The starting design is a 124-residue nanobody modelled against an HxlR-family transcriptional regulator from an unclassified Bradyrhizobium.

Target sequence: MMRVTDFIRILVALRDGGEVVWQSNWDAPDGGVCSASHRSGLQRAVRFEDITRCVVAGLIVPSHGFEDGIRFRHEYRLTAAGINAAKHLRVTLARALATKSRITNS

Starting nanobody: QVQLVESGGGLVQAGGSLRLSCAASRRLSDIDTVAWFRQAPGKEREFVAKIKISDGKTTYGDSVKGRFTISRDNAEYLVYLQMDSLKPEDTAVYYCAAMLIERTEDYYTIRFYWGQGTQVTVSS

Structure prediction before any mutation:
Amino acid sequence: MMRVTDFIRILVALRDGGEVVWQSNWDAPDGGVCSASHRSGLQRAVRFEDITRCVVAGLIVPSHGFEDGIRFRHEYRLTAAGINAAKHLRVTLARALATKSRITNS
Amino acid sequence: QVQLVESGGGLVQAGGSLRLSCAASRRLSDIDTVAWFRQAPGKEREFVAKIKISDGKTTYGDSVKGRFTISRDNAEYLVYLQMDSLKPEDTAVYYCAAMLIERTEDYYTIRFYWGQGTQVTVSS
Repeated sequence: MMRVTDFIRILVALRDGGEVVWQSNWDAPDGGVCSASHRSGLQRAVRFEDITRCVVAGLIVPSHGFEDGIRFRHEYRLTAAGINAAKHLRVTLARALATKSRITNS
Repeated sequence: QVQLVESGGGLVQAGGSLRLSCAASRRLSDIDTVAWFRQAPGKEREFVAKIKISDGKTTYGDSVKGRFTISRDNAEYLVYLQMDSLKPEDTAVYYCAAMLIERTEDYYTIRFYWGQGTQVTVSS
């Protein structure tokens, strides 16, 4: 059985029509909150370093950002390389988001 | 890691001007964005201005547009906030903050750092 890491959760969420988001503000001493989610209500906290690892690997890029002075929210999308990598993953979206981890404040 | 020290605060009459400085403990080229915030007694912290160091792009809060100017010293470690046409409503503690992007192996992280603040008081 393939181990589900935050790196894999990010790719699978984006492959299957979910959302990967980084939200922060300047008051957030720990750099903000990151999640992978689906509109069905499934959601899981992910590590920011795994989002940025996917970016550095060329698998995802920021697709849209919102900034309101103090607050910002960045969404991501798969690159062509990310689409190719993600389609070889055997993990379902349900497993990727529902696996026994809880969303925690950072 | 970065330490930030604000200076230049004080008492000024309405309609006057004041220039705040933010001294960073590392080169500005190591910093992604520097911002100014302010907080008046009994109010939430308010965004004032920010500057992205790499390209000099500036952004201002609606309450200060046209009156305040953020800038940087290209040679070193200083970011400025020029405050003109000051109003009593500008009375607050002003904070400098920095966003740093730190690279580790094959990923990066983002950290936020804050100064201790400088008081600006605008009398009528």

Numbering runs sequentially along each chain, with no antibody scheme. The nanobody surrounds target W26 with T33 and A35 from CDR1, A97, M99 and F112 from CDR3, and framework residues F37 and W114. Binder Y107 and Y108 lie against the target helix bearing F48, E49, T52, R53 and V56, while binder I110 meets target W22 and F48. Salt bridges join binder K50 to target E67 and binder D106 to target R53. All structures and binding outcomes here are computed, not measured.

In silico, Y108F improves affinity over the starting design. This CDR3 residue keeps its backbone hydrogen bond to target T52 and its packing on T52 and V56, and trades F48 for V55. Binder W114 also gains a hydrogen bond to target D27 and contact with I70. The largely nonpolar patch seems to have no need of the hydroxyl. Y108F becomes the incumbent.

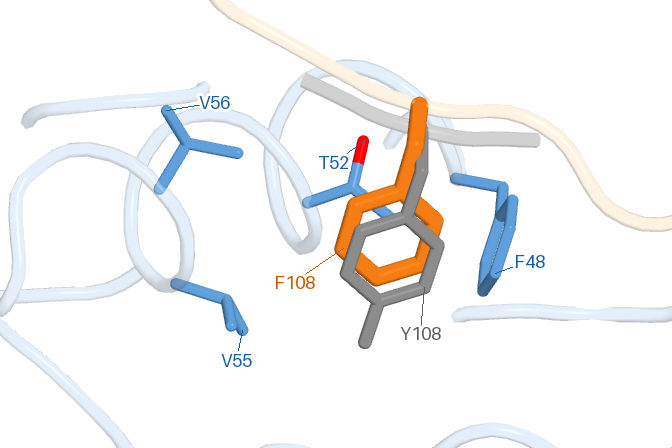
Y108F beside target F48, T52, V55 and V56, with the old side chain gray, the new one orange and target residues blue. Throughout, dashed lines are the polar contacts of just the one model drawn; only those that persist from model to model count as bonds in the text.

Relative to the incumbent, F108D makes the predicted interaction far weaker. Aspartate holds on to target T52 but loses V55 and V56, and the salt bridge from binder D106 to target R53 goes, although binder R45 forms one with target D27. A short, charged side chain is probably poor cover for valines.

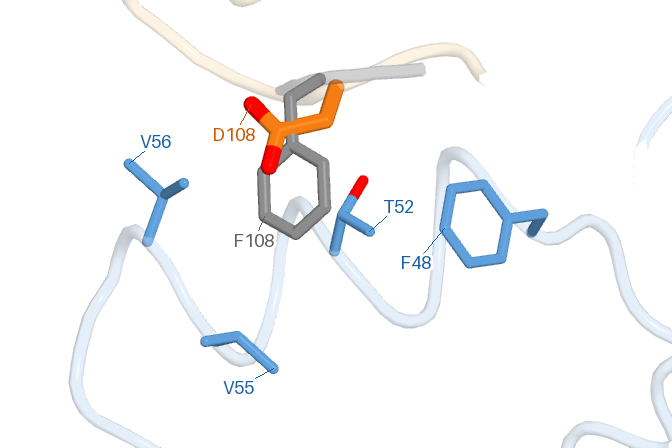
F108D with target F48, T52, V55 and V56.

The A35V mutation in CDR1 reduces predicted affinity. Valine touches target W26 as alanine does, but binder R45, K50 and F112 lose their packing on target I70, E67 and W22, respectively. The extra methyl groups may crowd W26 and shift the nanobody.

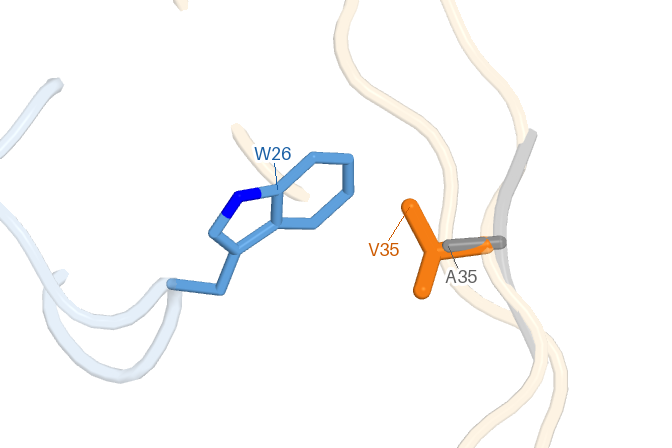
A35V at target W26, with the old binder superimposed on the new pose.

With A97I installed, the design is expected to be a far inferior binder. This residue at the base of CDR3 still contacts target W26, but the D106 bridge to target R53 breaks, and binder F108 moves from target V55 to F48. A new bridge from binder R45 to target D27 does not make up the loss. Space beside W26 looks tight here too.

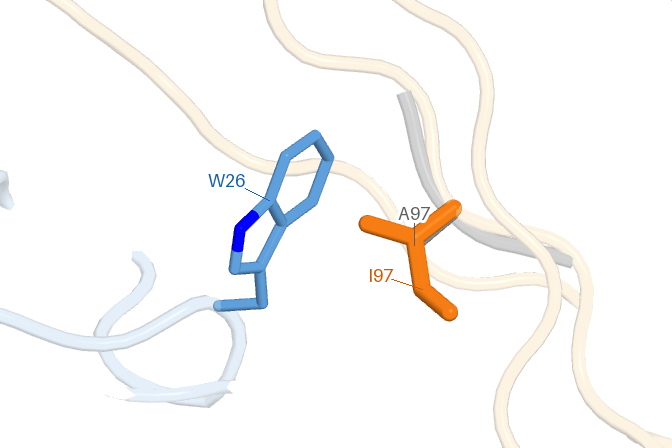
A97I at target W26, with the old binder superimposed on the new pose.

The design carrying I110Y, in CDR3, outperforms the incumbent in predicted binding. Tyrosine keeps isoleucine's partners, target W22 and F48, and neighboring binder T109 now reaches target E49. A broad ring plausibly fits these aromatics better than a branched aliphatic chain. The incumbent is now Y108F+I110Y.

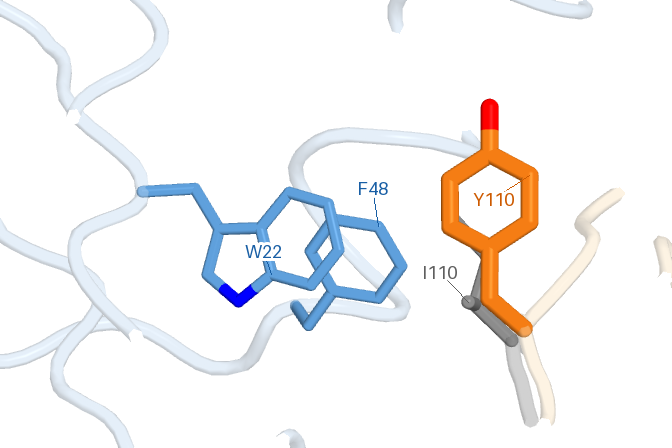
I110Y with target W22 and F48.

The Y107F variant keeps roughly the same predicted affinity. Either ring rests on target E49 and R53, and the other contacts hold, so the hydroxyl appears dispensable. With no clear gain, the incumbent retains Y107.

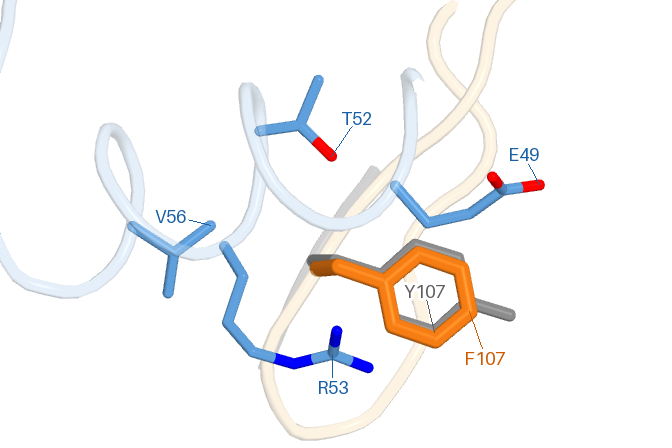
Y107F near target E49, T52, R53 and V56.

In silico, T109G lowers affinity far below that of the incumbent. Threonine lies against target E49, but the glycine variant cannot be placed reliably, so its contacts are unknown. Glycine may loosen the CDR3 backbone that positions binder F108 and Y110.

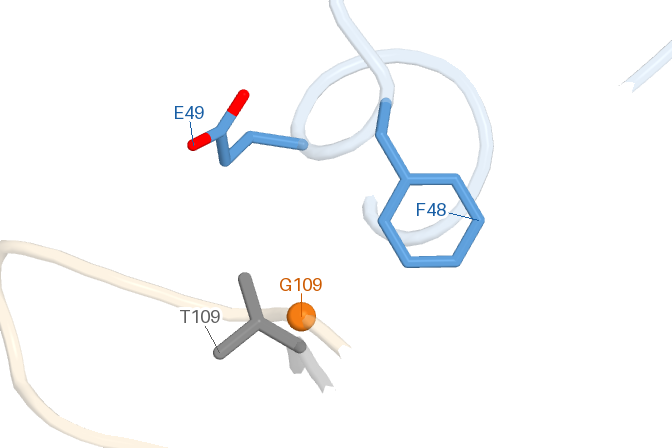
T109G near target F48 and E49, with the variant overlaid on the earlier design's pose.

Relative to the incumbent, F112Y makes the modelled interaction much weaker. In CDR3, F112 nestles among target W22, W26, P29 and F72, whereas tyrosine retains only W26. Binder W114 also loses its hydrogen bond to target D27, while a bridge appears between binder E44 and target R71. The hydroxyl may be too bulky or too polar for this hydrophobic pocket.

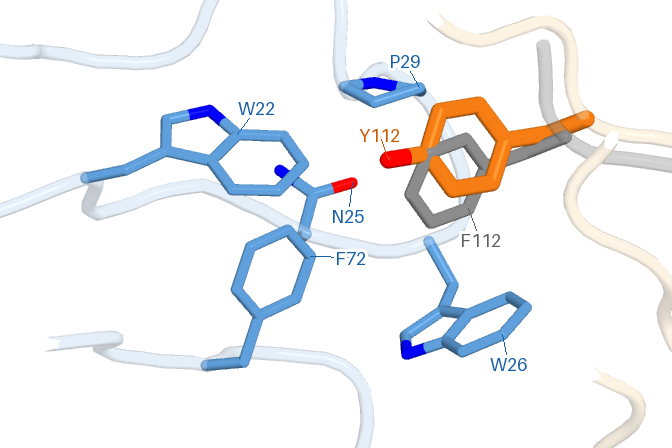
F112Y among target W22, N25, W26, P29 and F72.

The T33F mutation sharply reduces predicted affinity. Threonine sits against target W26, yet the larger phenylalanine only grazes it. Binder K50 and T109 lose packing on target E67 and E49, and W114 loses its bond to target D27. The ring probably finds no room to pack usefully and disturbs the fit.

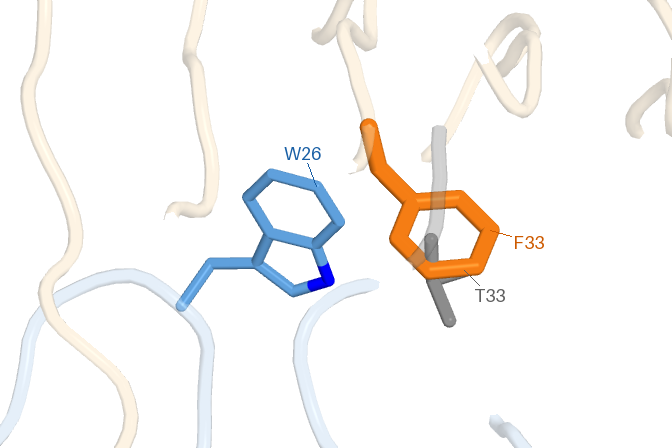
T33F beside target W26.

With F112L installed, the design is predicted to be a much poorer binder. Leucine keeps target W26 but gives up W22, P29 and F72, and binder W114 loses its contacts with target D27 and I70. Hydrophobicity alone seems insufficient, perhaps because leucine lacks the reach to span the pocket.

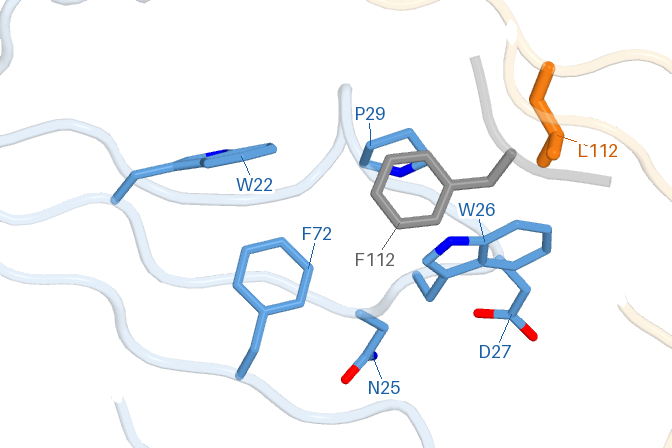
F112L among target W22, N25, W26, D27, P29 and F72.

The design carrying Y110Q falls far short of the incumbent in computed binding. Glutamine still touches target W22 and F48, but binder T109 loses target E49 and binder F112 loses target P29. These modest changes do not fully explain the drop. A flexible polar amide is likely a poorer partner for the aromatic pair than tyrosine or isoleucine.

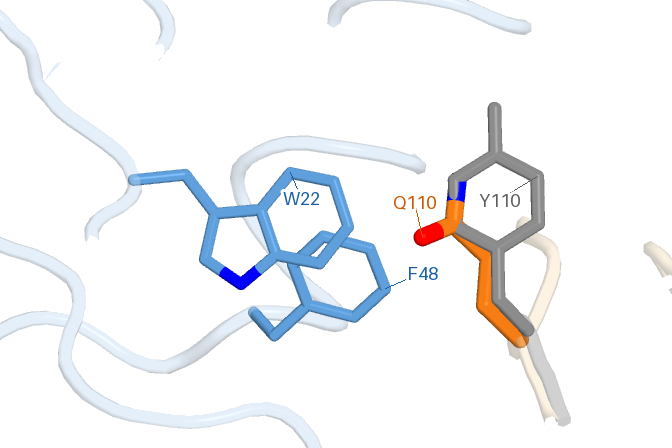
Y110Q with target W22 and F48.

The F108Y variant, which restores the original residue, keeps about the same predicted affinity. Tyrosine reproduces the contacts with target T52, V55 and V56, while binder W114 loses target I70 and touches D27 without a hydrogen bond. Phenylalanine's earlier advantage is not evident with Y110 present, so it may depend on context. The incumbent keeps F108.

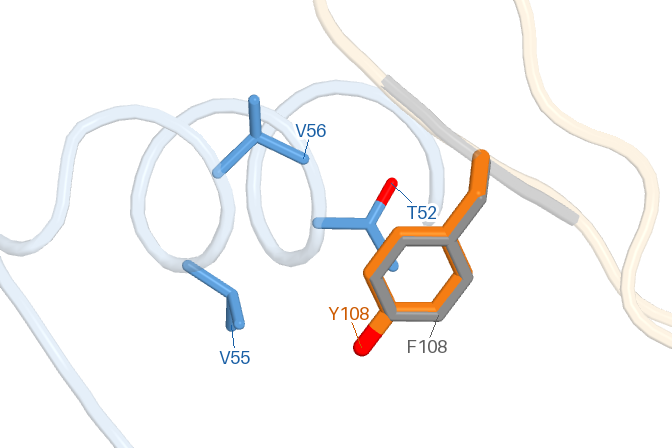
F108Y with target T52, V55 and V56.

In silico, the affinity of F112M is on par with the incumbent's. Methionine preserves the packing on target W22, W26, P29 and F72. Its long, flexible, nonpolar chain apparently reaches where leucine cannot, so this pocket does not seem to require a ring. F112 stays in the incumbent.

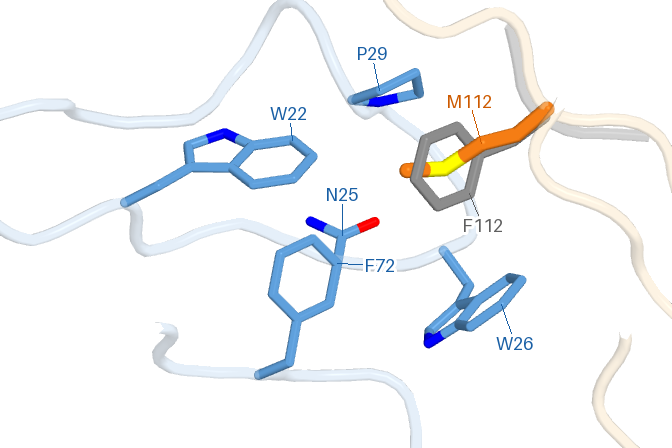
F112M among target W22, N25, W26, P29 and F72.

Relative to the incumbent, Y107E makes the predicted interaction weaker. Glutamate loses the packing on target R53 and brings a negative charge close to target E49. Binder D106 exchanges its salt bridge with R53 for a backbone hydrogen bond, and binder F108 loses its bond to target T52 and contact with V55. Repulsion and the missing ring may both unsettle the loop.

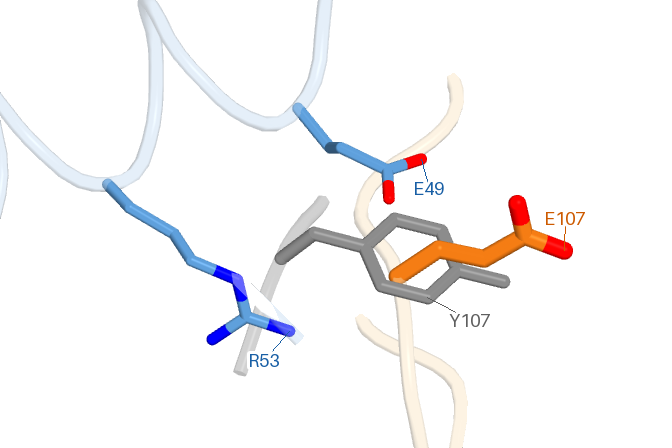
Y107E near target E49 and R53, with the old binder superimposed on the new pose.

The D106Y mutation in CDR3 greatly reduces predicted affinity. Aspartate packs against target R53 and pairs with its charge, while tyrosine merely brushes T52, R53 and V56. Binder W114 also loses its bond to target D27. The lost salt bridge is a likely cause, with little packing gained in return.

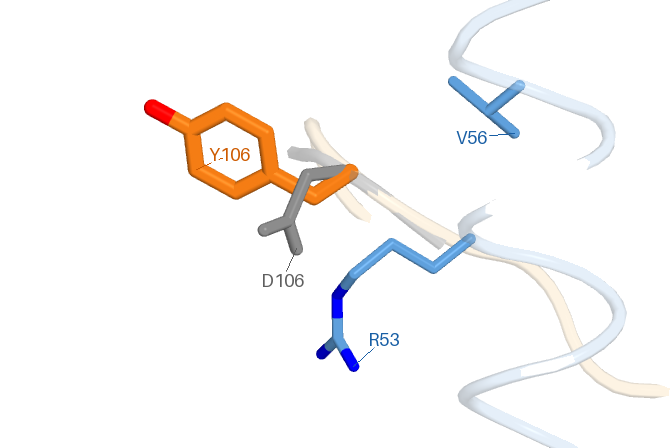
D106Y near target R53 and V56.

With F112Q installed, the design is expected to be a far inferior binder. No dependable pose emerges, so glutamine's contacts cannot be compared with those of phenylalanine on target W22, W26, P29 and F72. Glutamine is close to methionine in length, which suggests that its polarity is the problem.

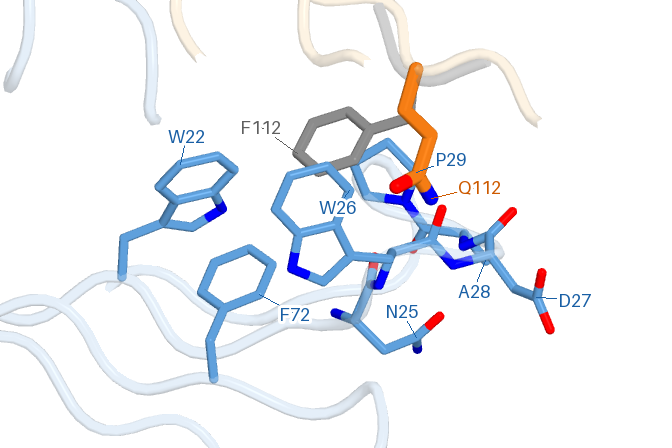
F112Q near target W22, W26, P29 and F72, with the variant overlaid on the earlier design's pose.

The best design overall is Y108F+I110Y. It is predicted to bind better than the starting nanobody, with moderate confidence in the modelled interface.

Final nanobody: QVQLVESGGGLVQAGGSLRLSCAASRRLSDIDTVAWFRQAPGKEREFVAKIKISDGKTTYGDSVKGRFTISRDNAEYLVYLQMDSLKPEDTAVYYCAAMLIERTEDYFTYRFYWGQGTQVTVSS

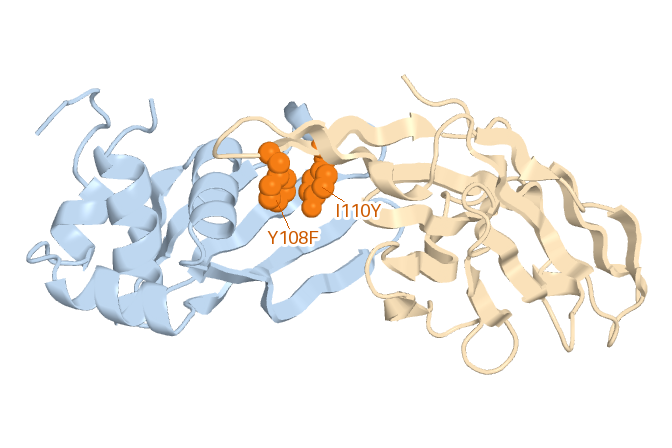
The whole final complex, with the target pale blue, the binder pale orange and the Y108F and I110Y side chains as orange spheres.

The predictions favor a binder that encloses target W26 without crowding it. That means small residues at binder positions 33, 35 and 97, alongside the untested F37, M99 and W114. Position 112 needs a nonpolar side chain able to span target W22, W26, P29 and F72, with phenylalanine or methionine preferred to leucine, tyrosine or glutamine. Tyrosine is the best residue tried at 110, against target W22 and F48.

Along the target helix, the predictions favor aspartate at 106 to pair with R53, phenylalanine or tyrosine at 107 over E49 and R53, and either ring at 108 over T52, V55 and V56. They favor keeping threonine at 109, and they advise against glycine there, acids at 107 or 108, a polar amide at 110 or 112, and added bulk around target W26.